Designing a minibinder against a Sulfolobaceae DUF309 domain-containing protein

The target is a DUF309 domain-containing protein from Sulfolobaceae.

Target sequence: MRFLLFFKSERDAEEVKKYLRGSNLDVIDVRRGKLLEVDLRGEQKDLEVVKTMMGEPLEVVNAERLTGSFWEKFNSERFWECHELLEDRWKVSSGEERKYLQALIFLCTSLLKYRKGQIEVSNQLLEKALSLISELPEERLPLLYSKFVLNT

Starting binder: IIELLEEAVDHLVEGYERKIEELEKYGSKGPLSAEEEIAIVKRKMKRSKKAFRPQLRIQKEMEAKQ

Here is the predicted structure of the unmutated complex.
């Protein structure tokens, strides 16, 4: 199973990742957004270990069954979830919609890298996102935004 | 989120500007002249700014409605 645990914590993401991995937890990643996000592979008992080490999370999400609004996650800066939701829609898309979704995927990945301080990689991904947007007719962008960002 | 998007684009633009400065100071190491490489970077920078502004405006409008 895979869980996302969200904490109201100002601790450094890399420090927390090392701390949790030191207890033999399979921590895929720790991400800094508006909250501290722990990406954990394991079972229910592993959640209890994390809770013992870090206190009660504000939210626990089953990462294998993502639900909720893309708009809400995007504004909460939960870009890994955004990326996953977009890929599901991208897989069944074509034409201009597929290009727009790919741009949003690059954008979310860019922001994930930006948050980790990987500025050069973030810039490369952001450039790809903006290049794809520039290939779309400008008059189409509000409709694509409404469909794929707001109504998700 | 708007502030984060603006920060990310600012860093992209700064990256382009640093590339131009390096080309002006040290020249090109590749097959193209420094002037040709600078023109390419400037075109990429202009395209990125053009693409970003409409999207940022849409985001600001939608957040104002919430």
């Amino acid at each position: 199973m895979r869980f996302l645990l969200f904490f109201k914590s100002e601790r450094d993401a890399e420090e927390v990742k090392k701390y949790l991995r030191g207890s033999n937890l399979d921590v895929i990643d720790v991400r800094r957004g508006k909250l501290l996000e722990v990406d954990l592979r394991g079972e229910q008992k592993d959640l209890e270990v994390v809770k013992t080490m870090m206190g009660e999370p504000l939210e626990v999400v089953n990462a294998e069954r993502l639900t909720g609004s893309f708009w809400e996650k995007f504004n909460s800066e939960r870009f890994w979830e955004c990326h996953e939701l977009l890929e599901d829609r991208w897989k069944v898309s074509s034409g201009e919609e597929r290009k727009y979704l790919q741009a949003l995927i690059f954008l979310c990945t860019s922001l994930l890298k930006y948050r980790k301080g990987q500025i050069e990689v973030s810039n490369q991904l952001l450039e790809k996102a903006l290049s794809l947007i520039s290939e779309l007719p400008e008059e189409r962008l509000p409709l694509l935004y409404s469909k794929f960002v707001l109504n998700t | 989120i708007i502030e984060l998007l603006e920060e990310a684009v600012d860093h992209l633009v700064e990256g382009y500007e640093r590339k131009i400065e390096e080309l002006e100071k040290y020249g090109s190491k590749g097959p193209l002249s420094a002037e040709e490489e600078i023109a390419i970077v400037k075109r990429k920078m202009k395209r990125s700014k053009k693409a970003f502004r409409p999207q940022l405006r849409i985001q600001k409008e939608m957040e104002a409605k919430q």

All structures here, and every rise or fall in binding, are computed predictions that no experiment has checked.

Trial 1. L4H+H11R changes the binder's first helix. L4 nestles among target E77, F79, L111, Y114 and R115, while H11 lies against target Y114 and I119 and makes a backbone hydrogen bond with N123. Computed binding drops sharply, and the baseline stays. The variant cannot be placed reliably, so its contacts are unknown. A polar ring may sit badly beside F79 and L111, or the long, charged arginine may not fit; the pair doesn't tell us which.

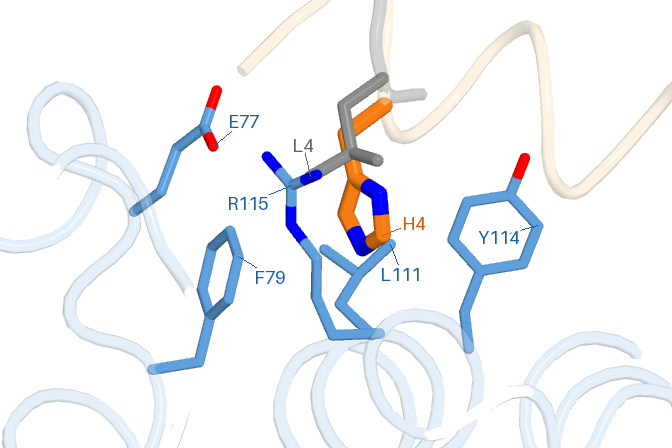
L4H, with the variant overlaid on the earlier pose, beside target E77, F79, L111, Y114 and R115 (old side chain gray, new one orange, target residues blue). Dashes in these pictures mark polar contacts in a single prediction; only those that persist from model to model count as bonds in the text.

Trial 2. E7K+G15S also falls in the first helix, where E7 hydrogen-bonds to target Y114 and G15 just grazes target N123. Computed binding goes up, making this the new baseline. K7 only brushes Y114, S15 remains at the fringe of N123, and binder H11 loses its backbone hydrogen bond to N123. Those contacts don't explain the gain. The charge reversal might help, or serine might steady the helix better than flexible glycine, but neither is tested alone.

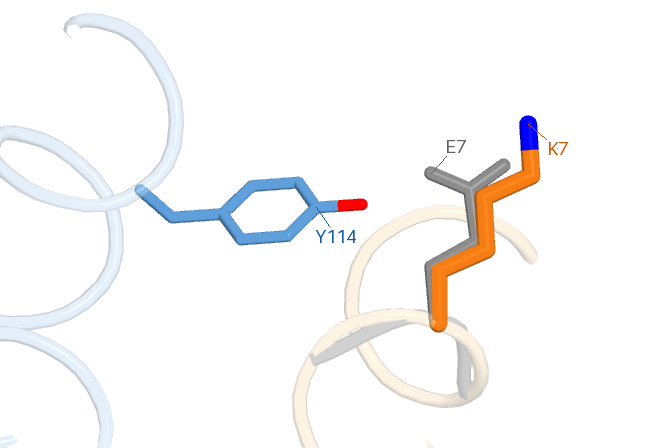
E7K next to target Y114.

Trial 3. A39E alters a second-helix residue that has no lasting contact with the target. Computed binding holds level, so the baseline is kept. The glutamate finds no partner either, probably because it is too far from the interface to matter.

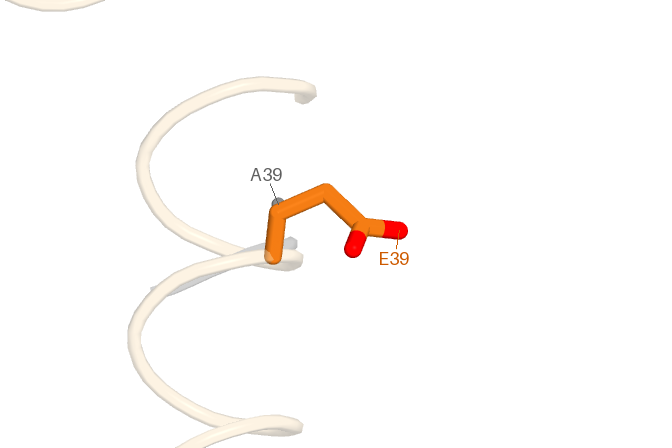
A39E, with no target residue near enough to draw.

Trial 4. L5K+M62R puts a positive charge in each helix. L5 rests on target L107, and M62 on target W71, Y145 and L150. The result is a steep fall in computed binding, and the pair is dropped. No trustworthy pose emerges. Both original residues cover hydrophobic surface, where a charge would give up water with little in return. That is a likely cause, though the blame can't be divided.

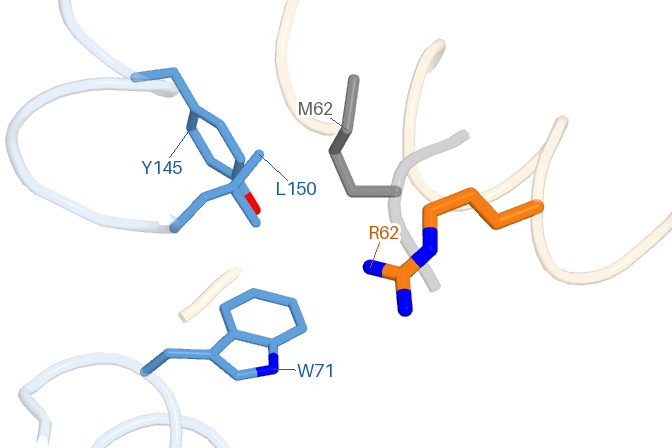
M62R, with the variant overlaid on the earlier pose, beside target W71, Y145 and L150.

Trial 5. Q66W replaces the binder's last residue, which leans on target W71. Computed binding goes down, leaving the baseline in place. The new tryptophan makes no persistent target contact. Aromatic rings can stack well, but a flexible chain end may be unable to hold this one against W71.

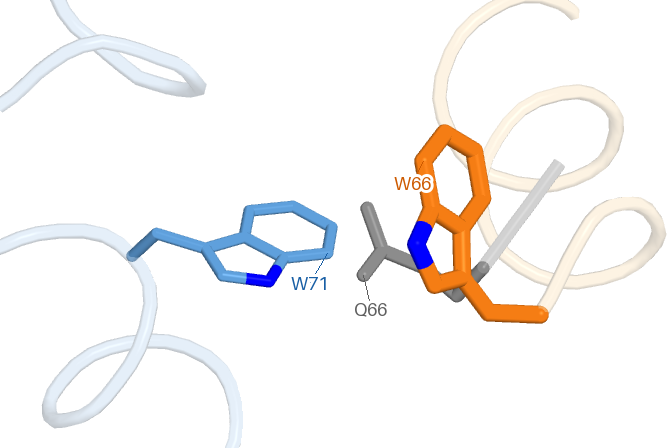
Q66W near target W71.

Trial 6. Q59M changes a second-helix glutamine that touches target W71 and hydrogen-bonds to target N75 and Y145. Up goes computed binding, and the mutation joins the baseline. M59 lies against Y145 without those hydrogen bonds, while binder M62 picks up target P142 and binder H11 loses target I119. Hydrogen bonds at an interface largely replace bonds to water, so a flexible nonpolar side chain may be worth more in this aromatic neighborhood.

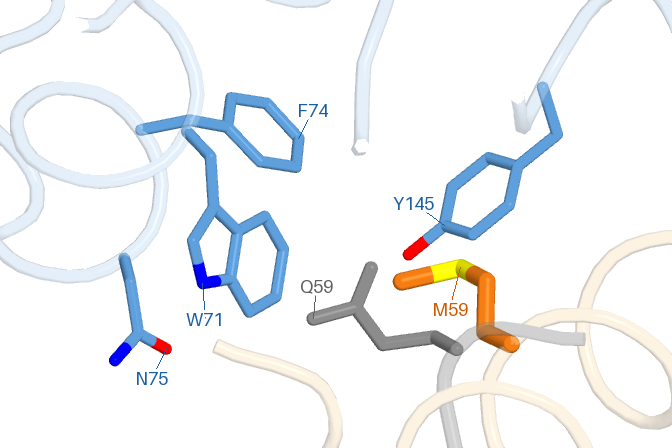
Q59M among target W71, F74, N75 and Y145.

Trial 7. L4V shortens the leucine surrounded by target E77, F79, L111, Y114 and R115. There is no real change in computed binding, and L4 stays. Valine keeps only the E77 contact, so the leucine's full reach seems dispensable. If position 4 contributed to the fall in trial 1, histidine's polarity or shape is a likelier reason than the loss of leucine's contacts.

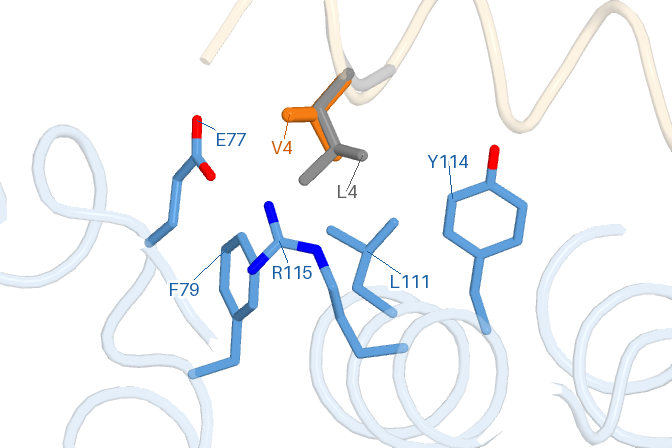
L4V with target E77, F79, L111, Y114 and R115.

Trial 8. H11E swaps a histidine that, in the current baseline, both touches and hydrogen-bonds to target Y114. Computed binding comes out about the same, and the mutation is not kept. E11 lies along Y114 and I119 without that bond, and binder L12 loses its backbone hydrogen bond to target N123. Histidine is apparently not essential here, although this doesn't establish whether arginine would be tolerated.

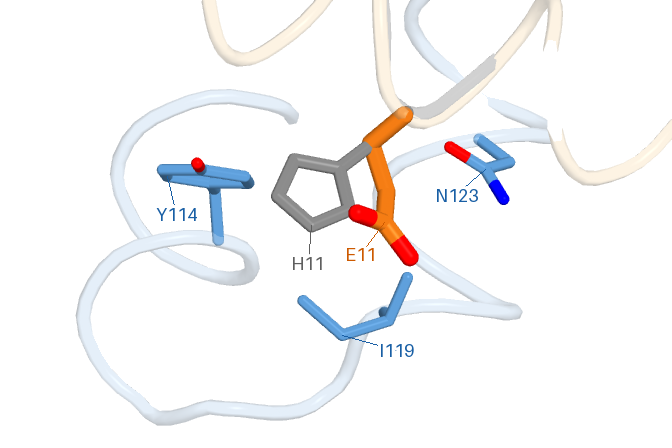
H11E with target Y114, I119 and N123.

Trial 9. Q55L removes the second-helix side chain that hydrogen-bonds to target Y100. Computed binding neither rises nor falls appreciably, so Q55 remains. The leucine only skims target L130, and binder H11 regains target I119. The hydrogen bond may be worth little, and the leucine appears to bury too little surface to do better.

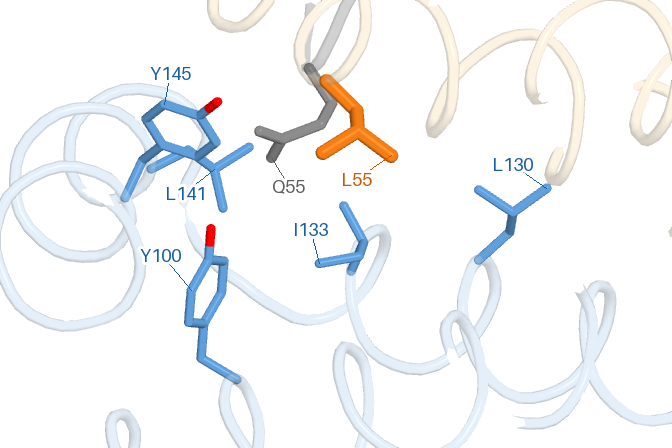
Q55L among target Y100, L130, I133, L141 and Y145.

Trial 10. Y16H+K44R changes residues on both helices near target E127. Y16 rests on it and donates a hydrogen bond, whereas K44 hardly reaches it. The baseline stands, with computed binding essentially unchanged. H16 now makes only glancing contact, while R44 lies against E127 and forms a salt bridge. One interaction may be replacing the other, or neither may count for much.

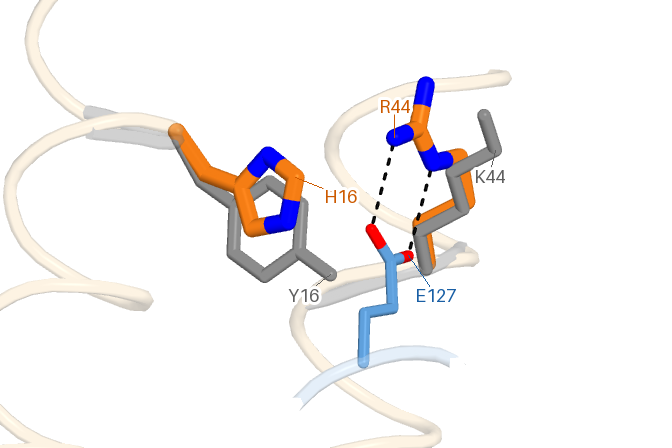
Y16H+K44R around target E127.

Trial 11. P54I replaces a proline inside the second helix, in contact with target E138. Computed binding goes up, and I54 is carried forward. It touches the same E138. Elsewhere, binder H11 gains target I119 but loses its hydrogen bond to Y114, and binder I1 loses target N75. These shifts offer no clear explanation. Proline lacks the backbone NH that a helix needs, so removing it plausibly steadies this part of the binding face.

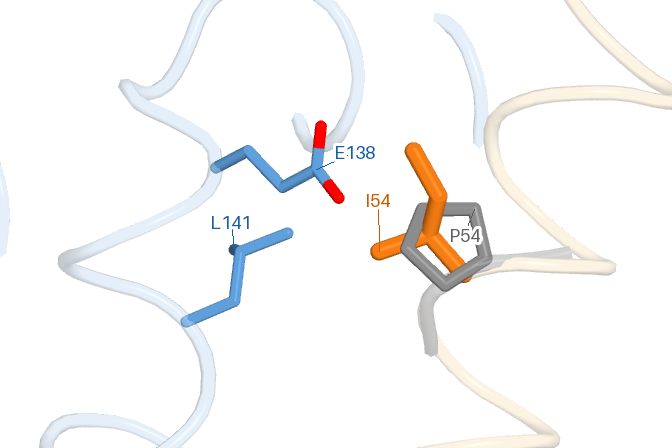
P54I beside target E138 and L141.

Trial 12. A8E enlarges a first-helix alanine that makes only faint contact with target L111, Y114, N123 and L126. Computed binding stays where it was, as does the baseline. E8 hydrogen-bonds to target S110 and S122 and presses against L111, Y114 and L126. The cost of partly burying a charge may cancel what the added contacts provide.

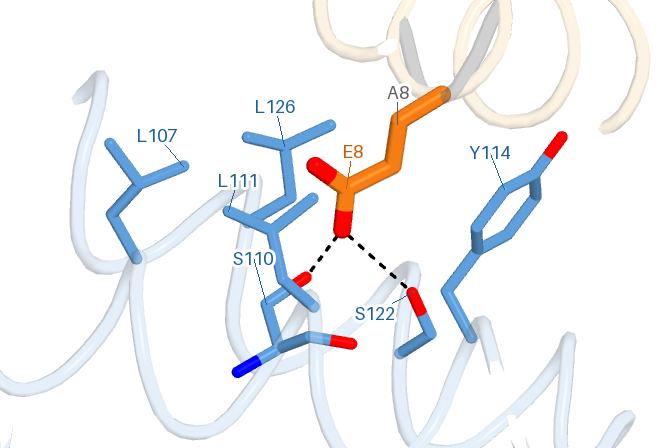
A8E among target L107, S110, L111, Y114, S122 and L126.

Trial 13. V9K+Q55N changes V9, at the edge of target L126, and Q55, the hydrogen-bond partner of target Y100. Little happens to computed binding, and neither mutation is adopted. K9 remains marginal to L126, while the shorter N55 gives up Y100 and just brushes target I133 and L141. Binder A51 also loses target I133 and S134. Together with Q55L, this suggests the Y100 bond is optional.

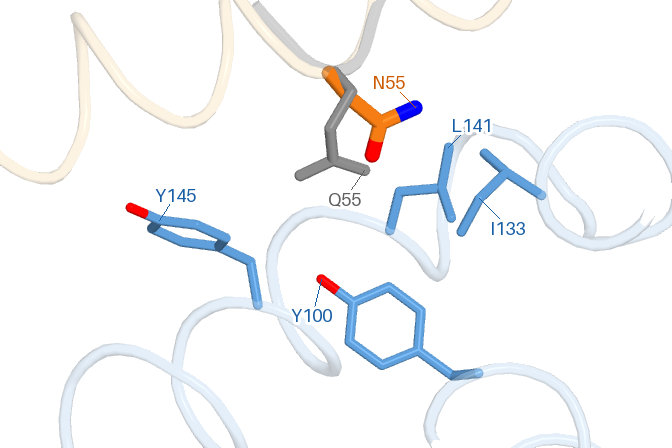
Q55N with target Y100, I133, L141 and Y145.

Trial 14. I1V trims the binder's first residue, which sits on target F74 and F79. Computed binding is much as before, so I1 is retained. Valine keeps both rings and adds contact and a backbone hydrogen bond with target E77. Binder K7 and A8 settle against target Y114, and V9 against L126, while binder L4, L5 and A51 lose target E77, L111 and I133, respectively. This looks like an even trade, with either branched side chain covering the rings adequately.

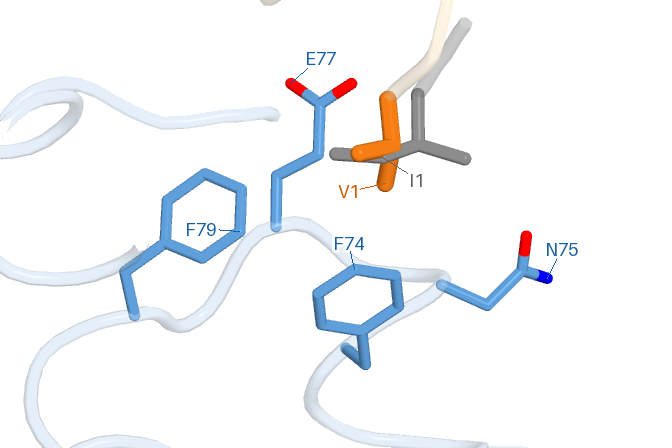
I1V with target F74, N75, E77 and F79.

Trial 15. R57H replaces a second-helix arginine that forms a salt bridge with target E138. The effect on computed binding is negligible, and the baseline carries on. H57 has no stable target contact, and binder A51 loses target S134. The bridge probably contributes little, as is common for charge pairs exposed to water.

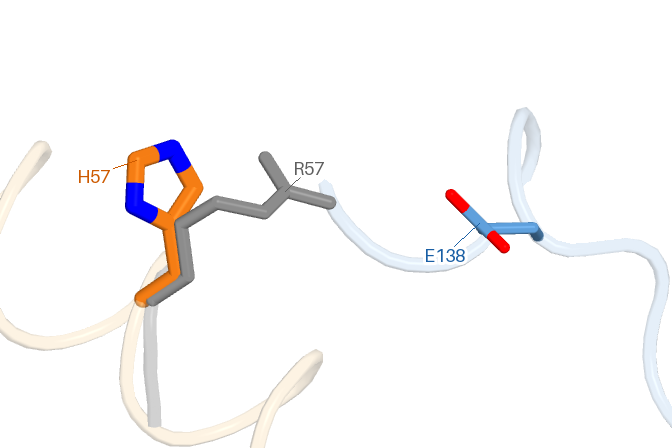
R57H near target E138.

Trial 16. K44E+I58H changes K44, on the outskirts of target E127, and I58, which fits against target L141, P142 and Y145. Computed binding goes down, and the pair is discarded. E44 brings a negative charge close to E127, H58 keeps L141 and P142 but loses Y145, and binder A51 loses target S134. Charge repulsion and poorer hydrophobic packing are both plausible causes, and this trial cannot separate them.

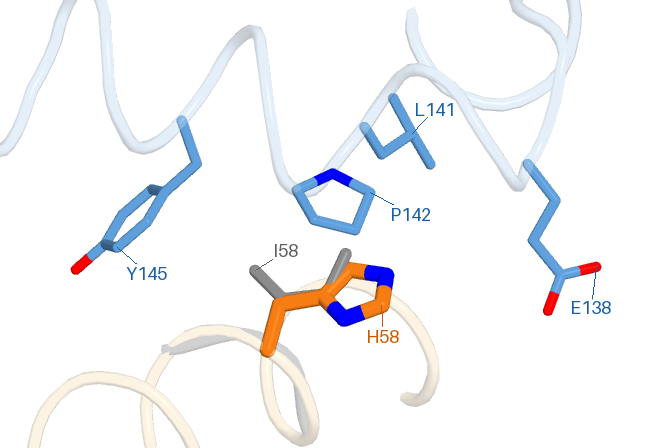
I58H with target E138, L141, P142 and Y145.

The best design is the baseline from trial 11, carrying E7K+G15S+P54I+Q59M. Its computed binding is far above the starting design's, and its interface is predicted with confidence.

Final binder: IIELLEKAVDHLVESYERKIEELEKYGSKGPLSAEEEIAIVKRKMKRSKKAFRIQLRIMKEMEAKQ

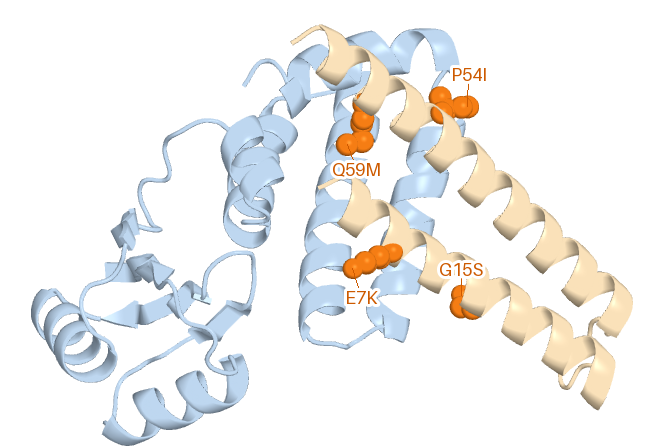
The whole final complex, with the target pale blue, the binder pale orange and side chains that differ from the start as orange spheres.

The predictions favor a binder whose two helices cover the target's hydrophobic surface with nonpolar side chains. On the first helix and its tip, binder I1, L4 and L5 cover target F74, F79, L107 and L111, with valine tolerated at 1 or 4. Binder H11 meets target Y114 and I119 and can be glutamate. Binder L12, A51 and F52 span the target's stretch from N123 to S134, though none is varied here. On the second helix, binder I58, M59 and M62 cover target L141, P142, Y145 and L150. The individually supported gains are methionine over glutamine at 59 and isoleucine over proline at 54; K7 and S15 are favored as a pair.

The polar contacts to target Y100, E127 and E138 look more negotiable, and new hydrogen bonds to target S110 and S122 bring no predicted gain. The predictions argue against tryptophan at binder position 66 and against the pairs L4H+H11R, L5K+M62R and K44E+I58H. Each of those pairs puts a polar or charged side chain in place of a hydrophobic contact, and the last also sets a negative charge beside target E127.